A tyrosine on a loop near the C-terminus is the landmark of this site on bacterial adenosylcobinamide kinase. Beside it runs a strand of valine, isoleucine and proline side chains, with glutamates nearby. The binder is a helical miniprotein of 64 residues. All structures and binding effects described here come from computation, and none has been checked by experiment.

Target sequence: MLYLITGGSGSGKSEYAENIAVSKHQLEFPDGTLYYIAAMYPYDDECRERIKKHREMRKGKGFQTIECFTNLEKLQVEKKDVVLVECMSNLLANEMYREEGRIKGRGKEGERQLEAAILDEIIRLERQAGCLVVVTNEIFSAGAEYGEETEEYLRFLGKINVFLAQMAERAEEIVYTIPVPLK

Starting binder: RLKRAAEVILRYLKRSTNPEEALRVAEQFLDAYEEERDEEDLDDELRELVAEIRELAEAFRAAQ

Computed backbone of the complex, before any changes:
Amino acid sequence: MLYLITGGSGSGKSEYAENIAVSKHQLEFPDGTLYYIAAMYPYDDECRERIKKHREMRKGKGFQTIECFTNLEKLQVEKKDVVLVECMSNLLANEMYREEGRIKGRGKEGERQLEAAILDEIIRLERQAGCLVVVTNEIFSAGAEYGEETEEYLRFLGKINVFLAQMAERAEEIVYTIPVPLK
Amino acid sequence: RLKRAAEVILRYLKRSTNPEEALRVAEQFLDAYEEERDEEDLDDELRELVAEIRELAEAFRAAQ
Repeated sequence: MLYLITGGSGSGKSEYAENIAVSKHQLEFPDGTLYYIAAMYPYDDECRERIKKHREMRKGKGFQTIECFTNLEKLQVEKKDVVLVECMSNLLANEMYREEGRIKGRGKEGERQLEAAILDEIIRLERQAGCLVVVTNEIFSAGAEYGEETEEYLRFLGKINVFLAQMAERAEEIVYTIPVPLK
Repeated sequence: RLKRAAEVILRYLKRSTNPEEALRVAEQFLDAYEEERDEEDLDDELRELVAEIRELAEAFRAAQ
């Protein structure tokens, strides 16, 4: 099962996604682990402060945090587990712009790398876990959350968002804290 | 921000085939609008969007 949560910066999407994951864990998967997959890389003080703020916000909710900046393949979970991935825009940026990233090609080669590094691994995680909740971002006009933005990055993020929206059993956009169904 | 939300929500309401979910979304927005609105709202475009949302909400209520 896959839940997709999207929205703009400051929309309330993170808190909403956390509450969905907590609710699924408590009601349907109480014997499993509630994972939070932290994709934001701490490359400067601003990022570290945002990571610290998000950690405080989810404190006491029962999450076990795993830092995963690249290589989703390393994540192994069980059918009783609930997994929250936050977020795809960070993961994509890491895979494209960090040295250890696996999405380095352009055009069709970059698309094949995107499929292997991210899309195929989301398919695997959805099959392994009881519930997968994925947070993604709307396209940014002012730049990426990491201050990185290219035409190729935005194109790949769009492909990820379309893929997730098609795959997801539930997909919602959070607008002004209001969950709005996408499908 | 509120105007952007009204635009997104109105598009959703026009395409929705689920009256219960549509009504929930419309009511949540209208509640947020009333809480944030001063006694006079001077943005005419926002008022027009809100009026359409209210009309659709009433239509969804009647369909239940």

At the start, the binder's Arg1, Leu2, Ala5, Ala32 and Glu36 surround that tyrosine, the target's Tyr176. The binder's first two helices also lie along the target's Val175 and its stretch from Ile178 to Pro181. Each mutant is made from, and compared with, the best design so far, called the reference.

The first mutant is V25T, and computed binding goes down. The binder's Val25, in helix 2, only grazes the target from Ile178 to Pro181, and threonine does the same. The shapes are similar, but a hydroxyl may be less welcome than a methyl beside these nonpolar residues. Although the binder's Ile9 gains contact with Ile178 and Val180, its Arg24 loses a hydrogen bond to the Pro179 backbone and its Gln28 leaves Ile178.

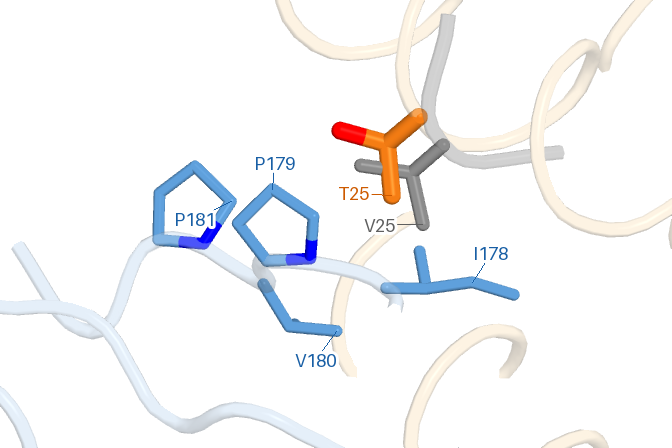
V25T beside the target's Ile178 to Pro181, with the old side chain in gray, the new one in orange and target residues in blue. Throughout, dashed lines are the polar contacts of just the one model drawn; the text counts only contacts that most of the models share.

With R1S, computed binding goes up. The binder's N-terminal arginine lies against Tyr176 and hydrogen-bonds to the backbone of the target's Gly10, whereas serine just brushes Tyr176. Meanwhile the binder's Ile9 settles against Val175 and Val180, which may outweigh the loss. This mutant becomes the reference.

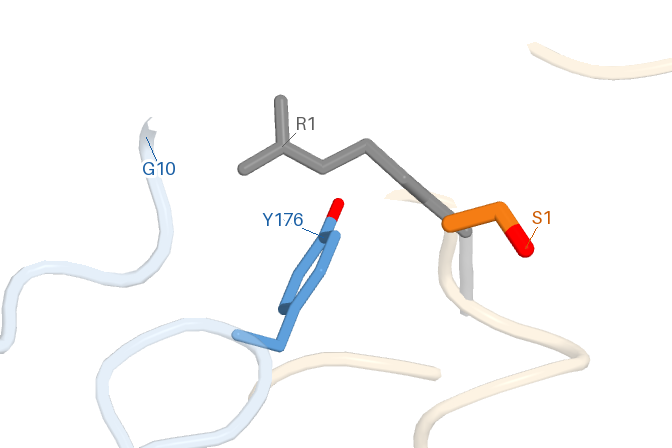
R1S with the target's Gly10 and Tyr176.

Computed binding goes down with E58A. Position 58 is in helix 3, and neither side chain holds a contact with the target. Yet the binder's Ala5 loses Val175, which it touches in the reference, and Ile9 loses both Val175 and Val180. The contacts do not reveal how so distant a mutation has this effect.

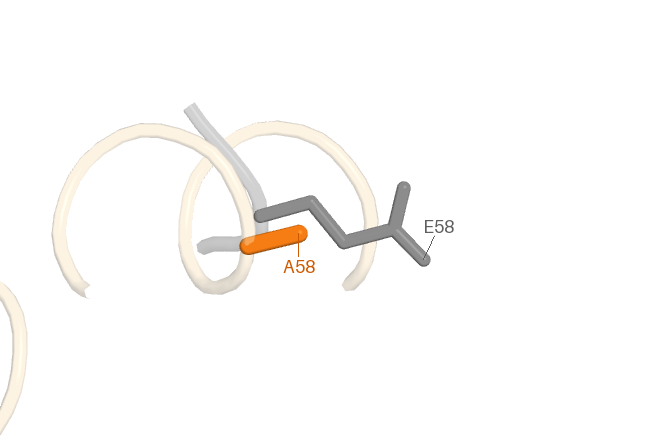
E58A, with no target residue near enough to be drawn.

Next is A5V, and computed binding goes down sharply. The binder's Ala5, in helix 1, rests against Val175; with valine there, the complex cannot be modelled reliably. A branched side chain may crowd a close approach between helix and target, though no dependable structure is available to show it.

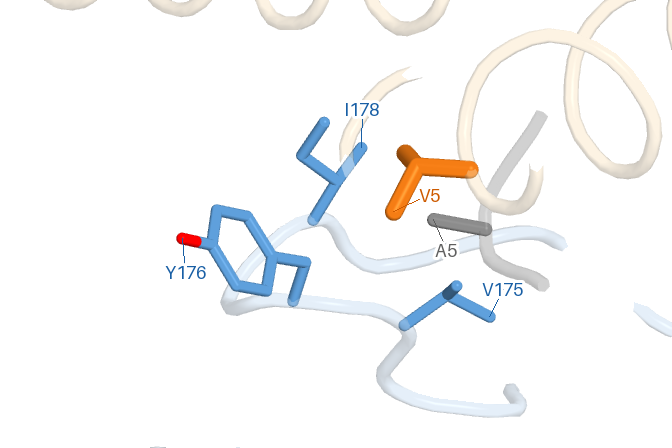
A5V with the target's Val175, Tyr176 and Ile178.

For A32D, computed binding goes down. The binder's Ala32, in helix 2, touches Tyr176, and aspartate keeps that contact while adding a hydrogen bond to it. However, the binder shifts: its Leu2 leaves Tyr176, Ala5 moves from Val175 to Tyr176, Ile9 loses Val175, and Val8 gains Ile178 and Val180. The new bond apparently does not pay for placing a charge in largely nonpolar surroundings.

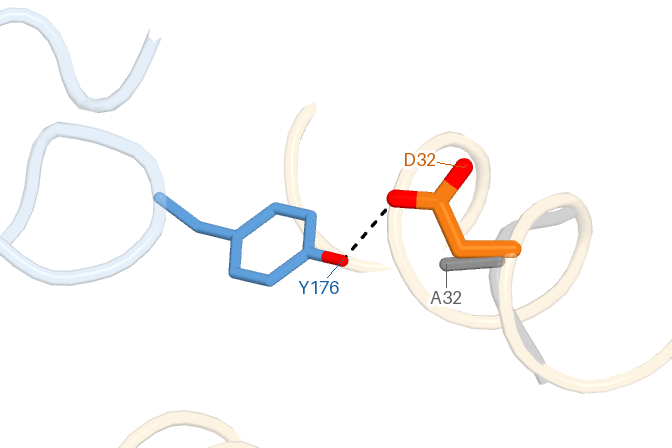
A32D with the target's Tyr176, the old binder superimposed on the new pose.

The combination L2Y/R15Q/A32M sends computed binding far down. In the binder, Tyr2 keeps leucine's contact with Tyr176, Met32 reaches Ile178 as well as Tyr176, and the Ser1 backbone gains a hydrogen bond to Tyr176. The shorter Gln15, however, loses arginine's hydrogen bond to the Pro181 backbone, and Ala5 and Ile9 lose their contacts with the target's valines. The drop cannot be assigned to any single mutation.

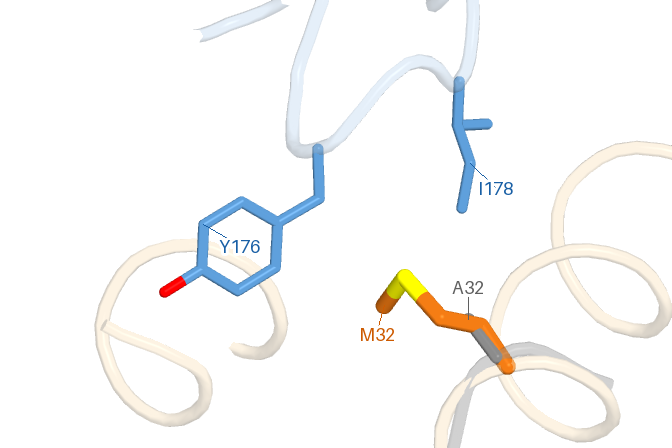
A32M with the target's Tyr176 and Ile178.

With L2E/F29R/E36N, computed binding goes down steeply, and no trustworthy complex emerges. In the reference, the binder's Leu2 lies against Tyr176, Phe29 against Ile178, and Glu36 both touches and hydrogen-bonds to Tyr176. Replacing hydrophobic residues with charges while shortening a hydrogen-bonding partner could disrupt this whole patch, but the effects are not separable.

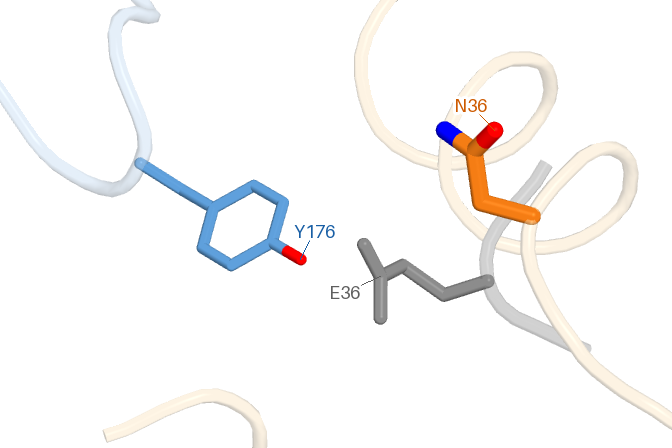
E36N with the target's Tyr176, the mutant superimposed on the earlier design's pose.

The next mutant carries A32I, and computed binding goes up. Where alanine reaches only Tyr176, isoleucine spans Tyr176 and Ile178, plausibly covering more nonpolar surface without aspartate's charge. The binder's Val25 gains Val180 and Ala5 trades Val175 for Tyr176, while Ile9 loses Val175 and Val180. Methionine spans the same residues as isoleucine, but its accompanying mutations prevent a fair comparison. The reference now carries R1S/A32I.

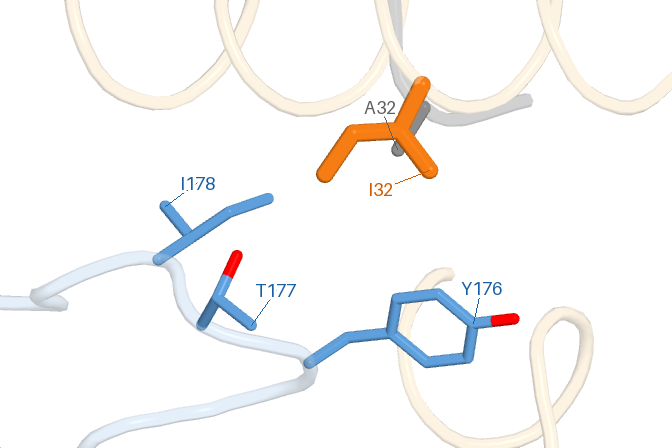
A32I with the target's Tyr176, Thr177 and Ile178.

Computed binding goes up with V8K/S16A/D31A. The binder's Val8, in helix 1, touches Val175. Lysine keeps this contact, and its positive tip forms salt bridges with the target's Glu138 and Glu173; the binder's Ile9 also regains Val175. Positions 16 and 31 have no lasting target contact before or after. The salt bridges are the likeliest explanation, although V8K is never tested alone. All three mutations enter the reference.

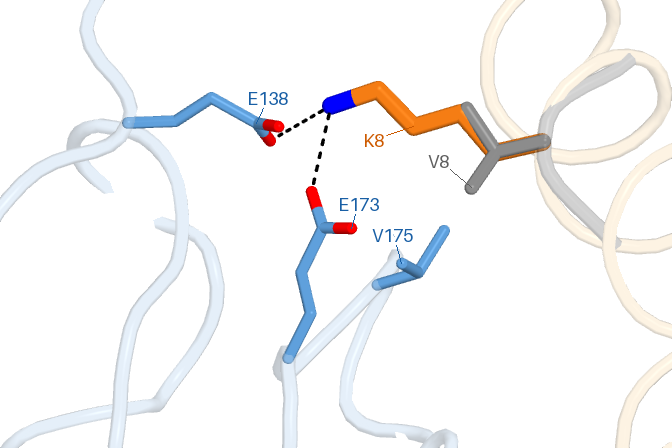
V8K with the target's Glu138, Glu173 and Val175.

When A5F is introduced, computed binding goes down. The binder's Ala5 now touches Tyr176, and phenylalanine touches both Tyr176 and Val175, so broader contact is not enough. Together with A5V, this suggests that the position prefers a small side chain, though the two mutants come from different references and the drop does not simply follow size.

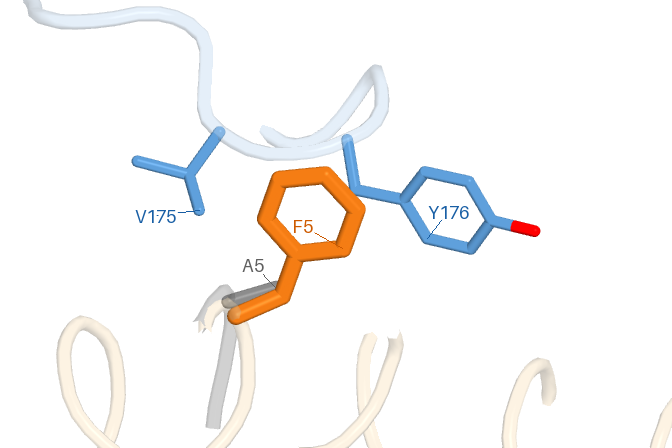
A5F with the target's Val175 and Tyr176.

Under V25R, computed binding goes down a long way. The binder's Val25 sits against Val180; arginine instead contacts Ile178 and Pro181 and hydrogen-bonds to the Pro179 backbone. The binder's Arg24 loses its own bond to that backbone, and Glu21 loses Pro181. The long, charged newcomer seems to displace its neighbors and, like threonine, to suit this nonpolar surface less well than valine.

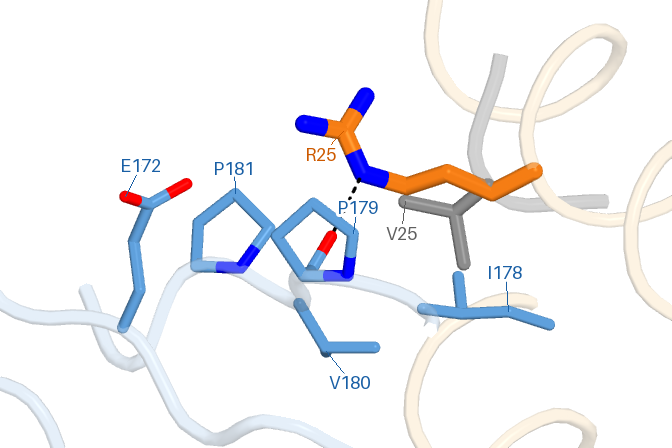
V25R with the target's Glu172 and Ile178 to Pro181.

For Y12I/V25Y/E36L, computed binding goes down heavily, leaving the binder's placement uncertain. The mutations alter both ends of the interface: in the reference, the binder's Tyr12 covers Val180 and Pro181, Val25 meets Val180, and Glu36 hydrogen-bonds to Tyr176. A lost ring, added bulk or a missing hydrogen bond could each contribute.

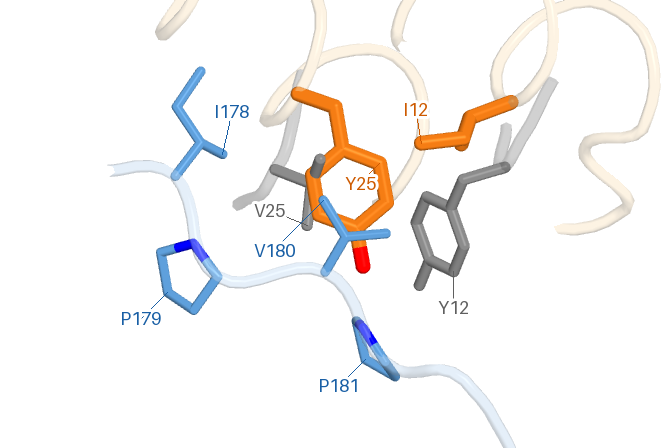
V25Y and Y12I with the target's Ile178 to Pro181.

With Y12S alone, computed binding goes down. The binder's Tyr12, in helix 1, lies across Val180 and Pro181, which serine scarcely reaches. Aromatic rings pair well with proline and aliphatic side chains, so the lost coverage probably accounts for the drop.

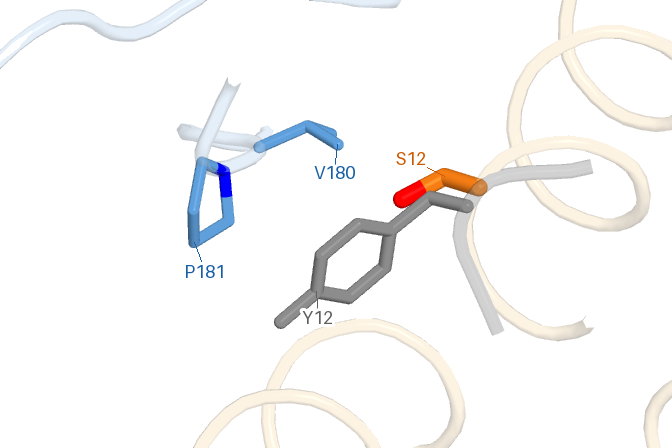
Y12S with the target's Val180 and Pro181.

After E21S, computed binding stays about level. The binder's Glu21, in helix 2, leans against Pro181, while serine makes only a glancing contact. This contact appears to contribute little, and the reference keeps glutamate.

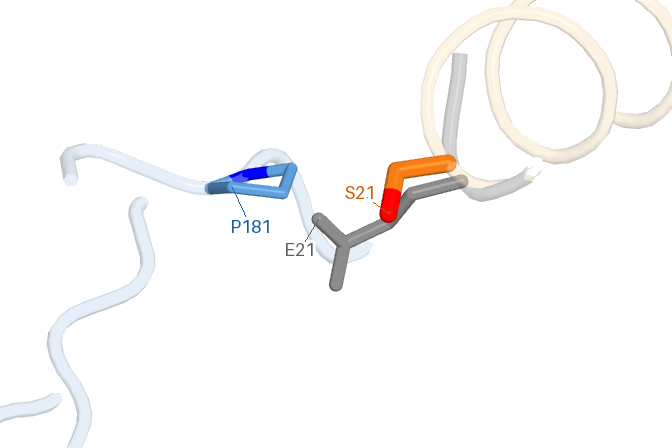
E21S with the target's Pro181.

R4K leaves computed binding essentially unchanged. Neither arginine nor lysine at this helix 1 position engages the target consistently, and the positive charge is preserved. The reference keeps Arg4.

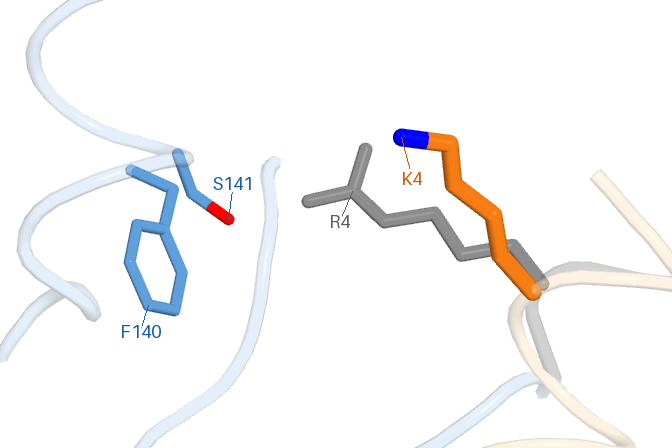
R4K with the target's Phe140 and Ser141.

The best design overall carries R1S/V8K/S16A/D31A/A32I. Its computed binding is far above that of the starting binder, and its interface is modelled with confidence.

Final binder: SLKRAAEKILRYLKRATNPEEALRVAEQFLAIYEEERDEEDLDDELRELVAEIRELAEAFRAAQ

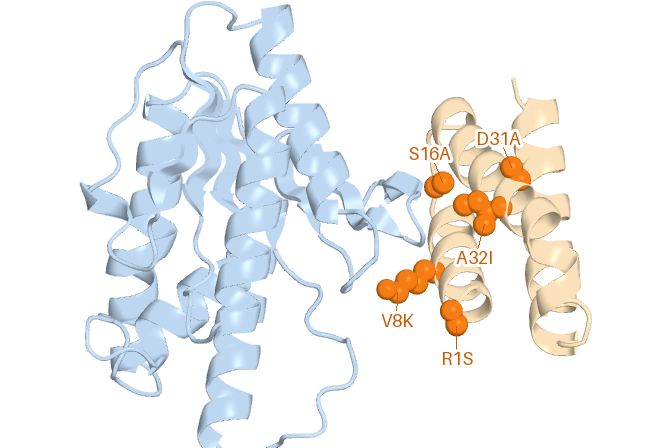
The final complex, with the target in pale blue, the binder in pale orange and side chains that differ from the start as orange spheres.

For this target, the predictions favor a close nonpolar fit around Tyr176 and along the adjoining strand. On the binder, that means isoleucine at position 32 spanning Tyr176 and Ile178, a small alanine at 5, a compact valine at 25 against Val180, and a tyrosine ring at 12 over Val180 and Pro181. The binder's Leu2, Ile9, Gln28 and Phe29 complete this surface, though none is tested alone.

Among polar contacts, the best design has lysine at 8 reaching the target's Glu138 and Glu173, Arg15 and Arg24 bonding to the target backbone, and Glu36 bonding to Tyr176; their individual worth is not established. Serine is favored over arginine at position 1, and positions 4 and 21 tolerate the substitutions tried. The predictions argue against bulk at 5, polar or charged residues at 25, aspartate at 32, shrinking Tyr12, and replacing the distant Glu58 with alanine. They also favor judging the interface as a whole, since a new hydrogen bond can come at the cost of the contacts around it.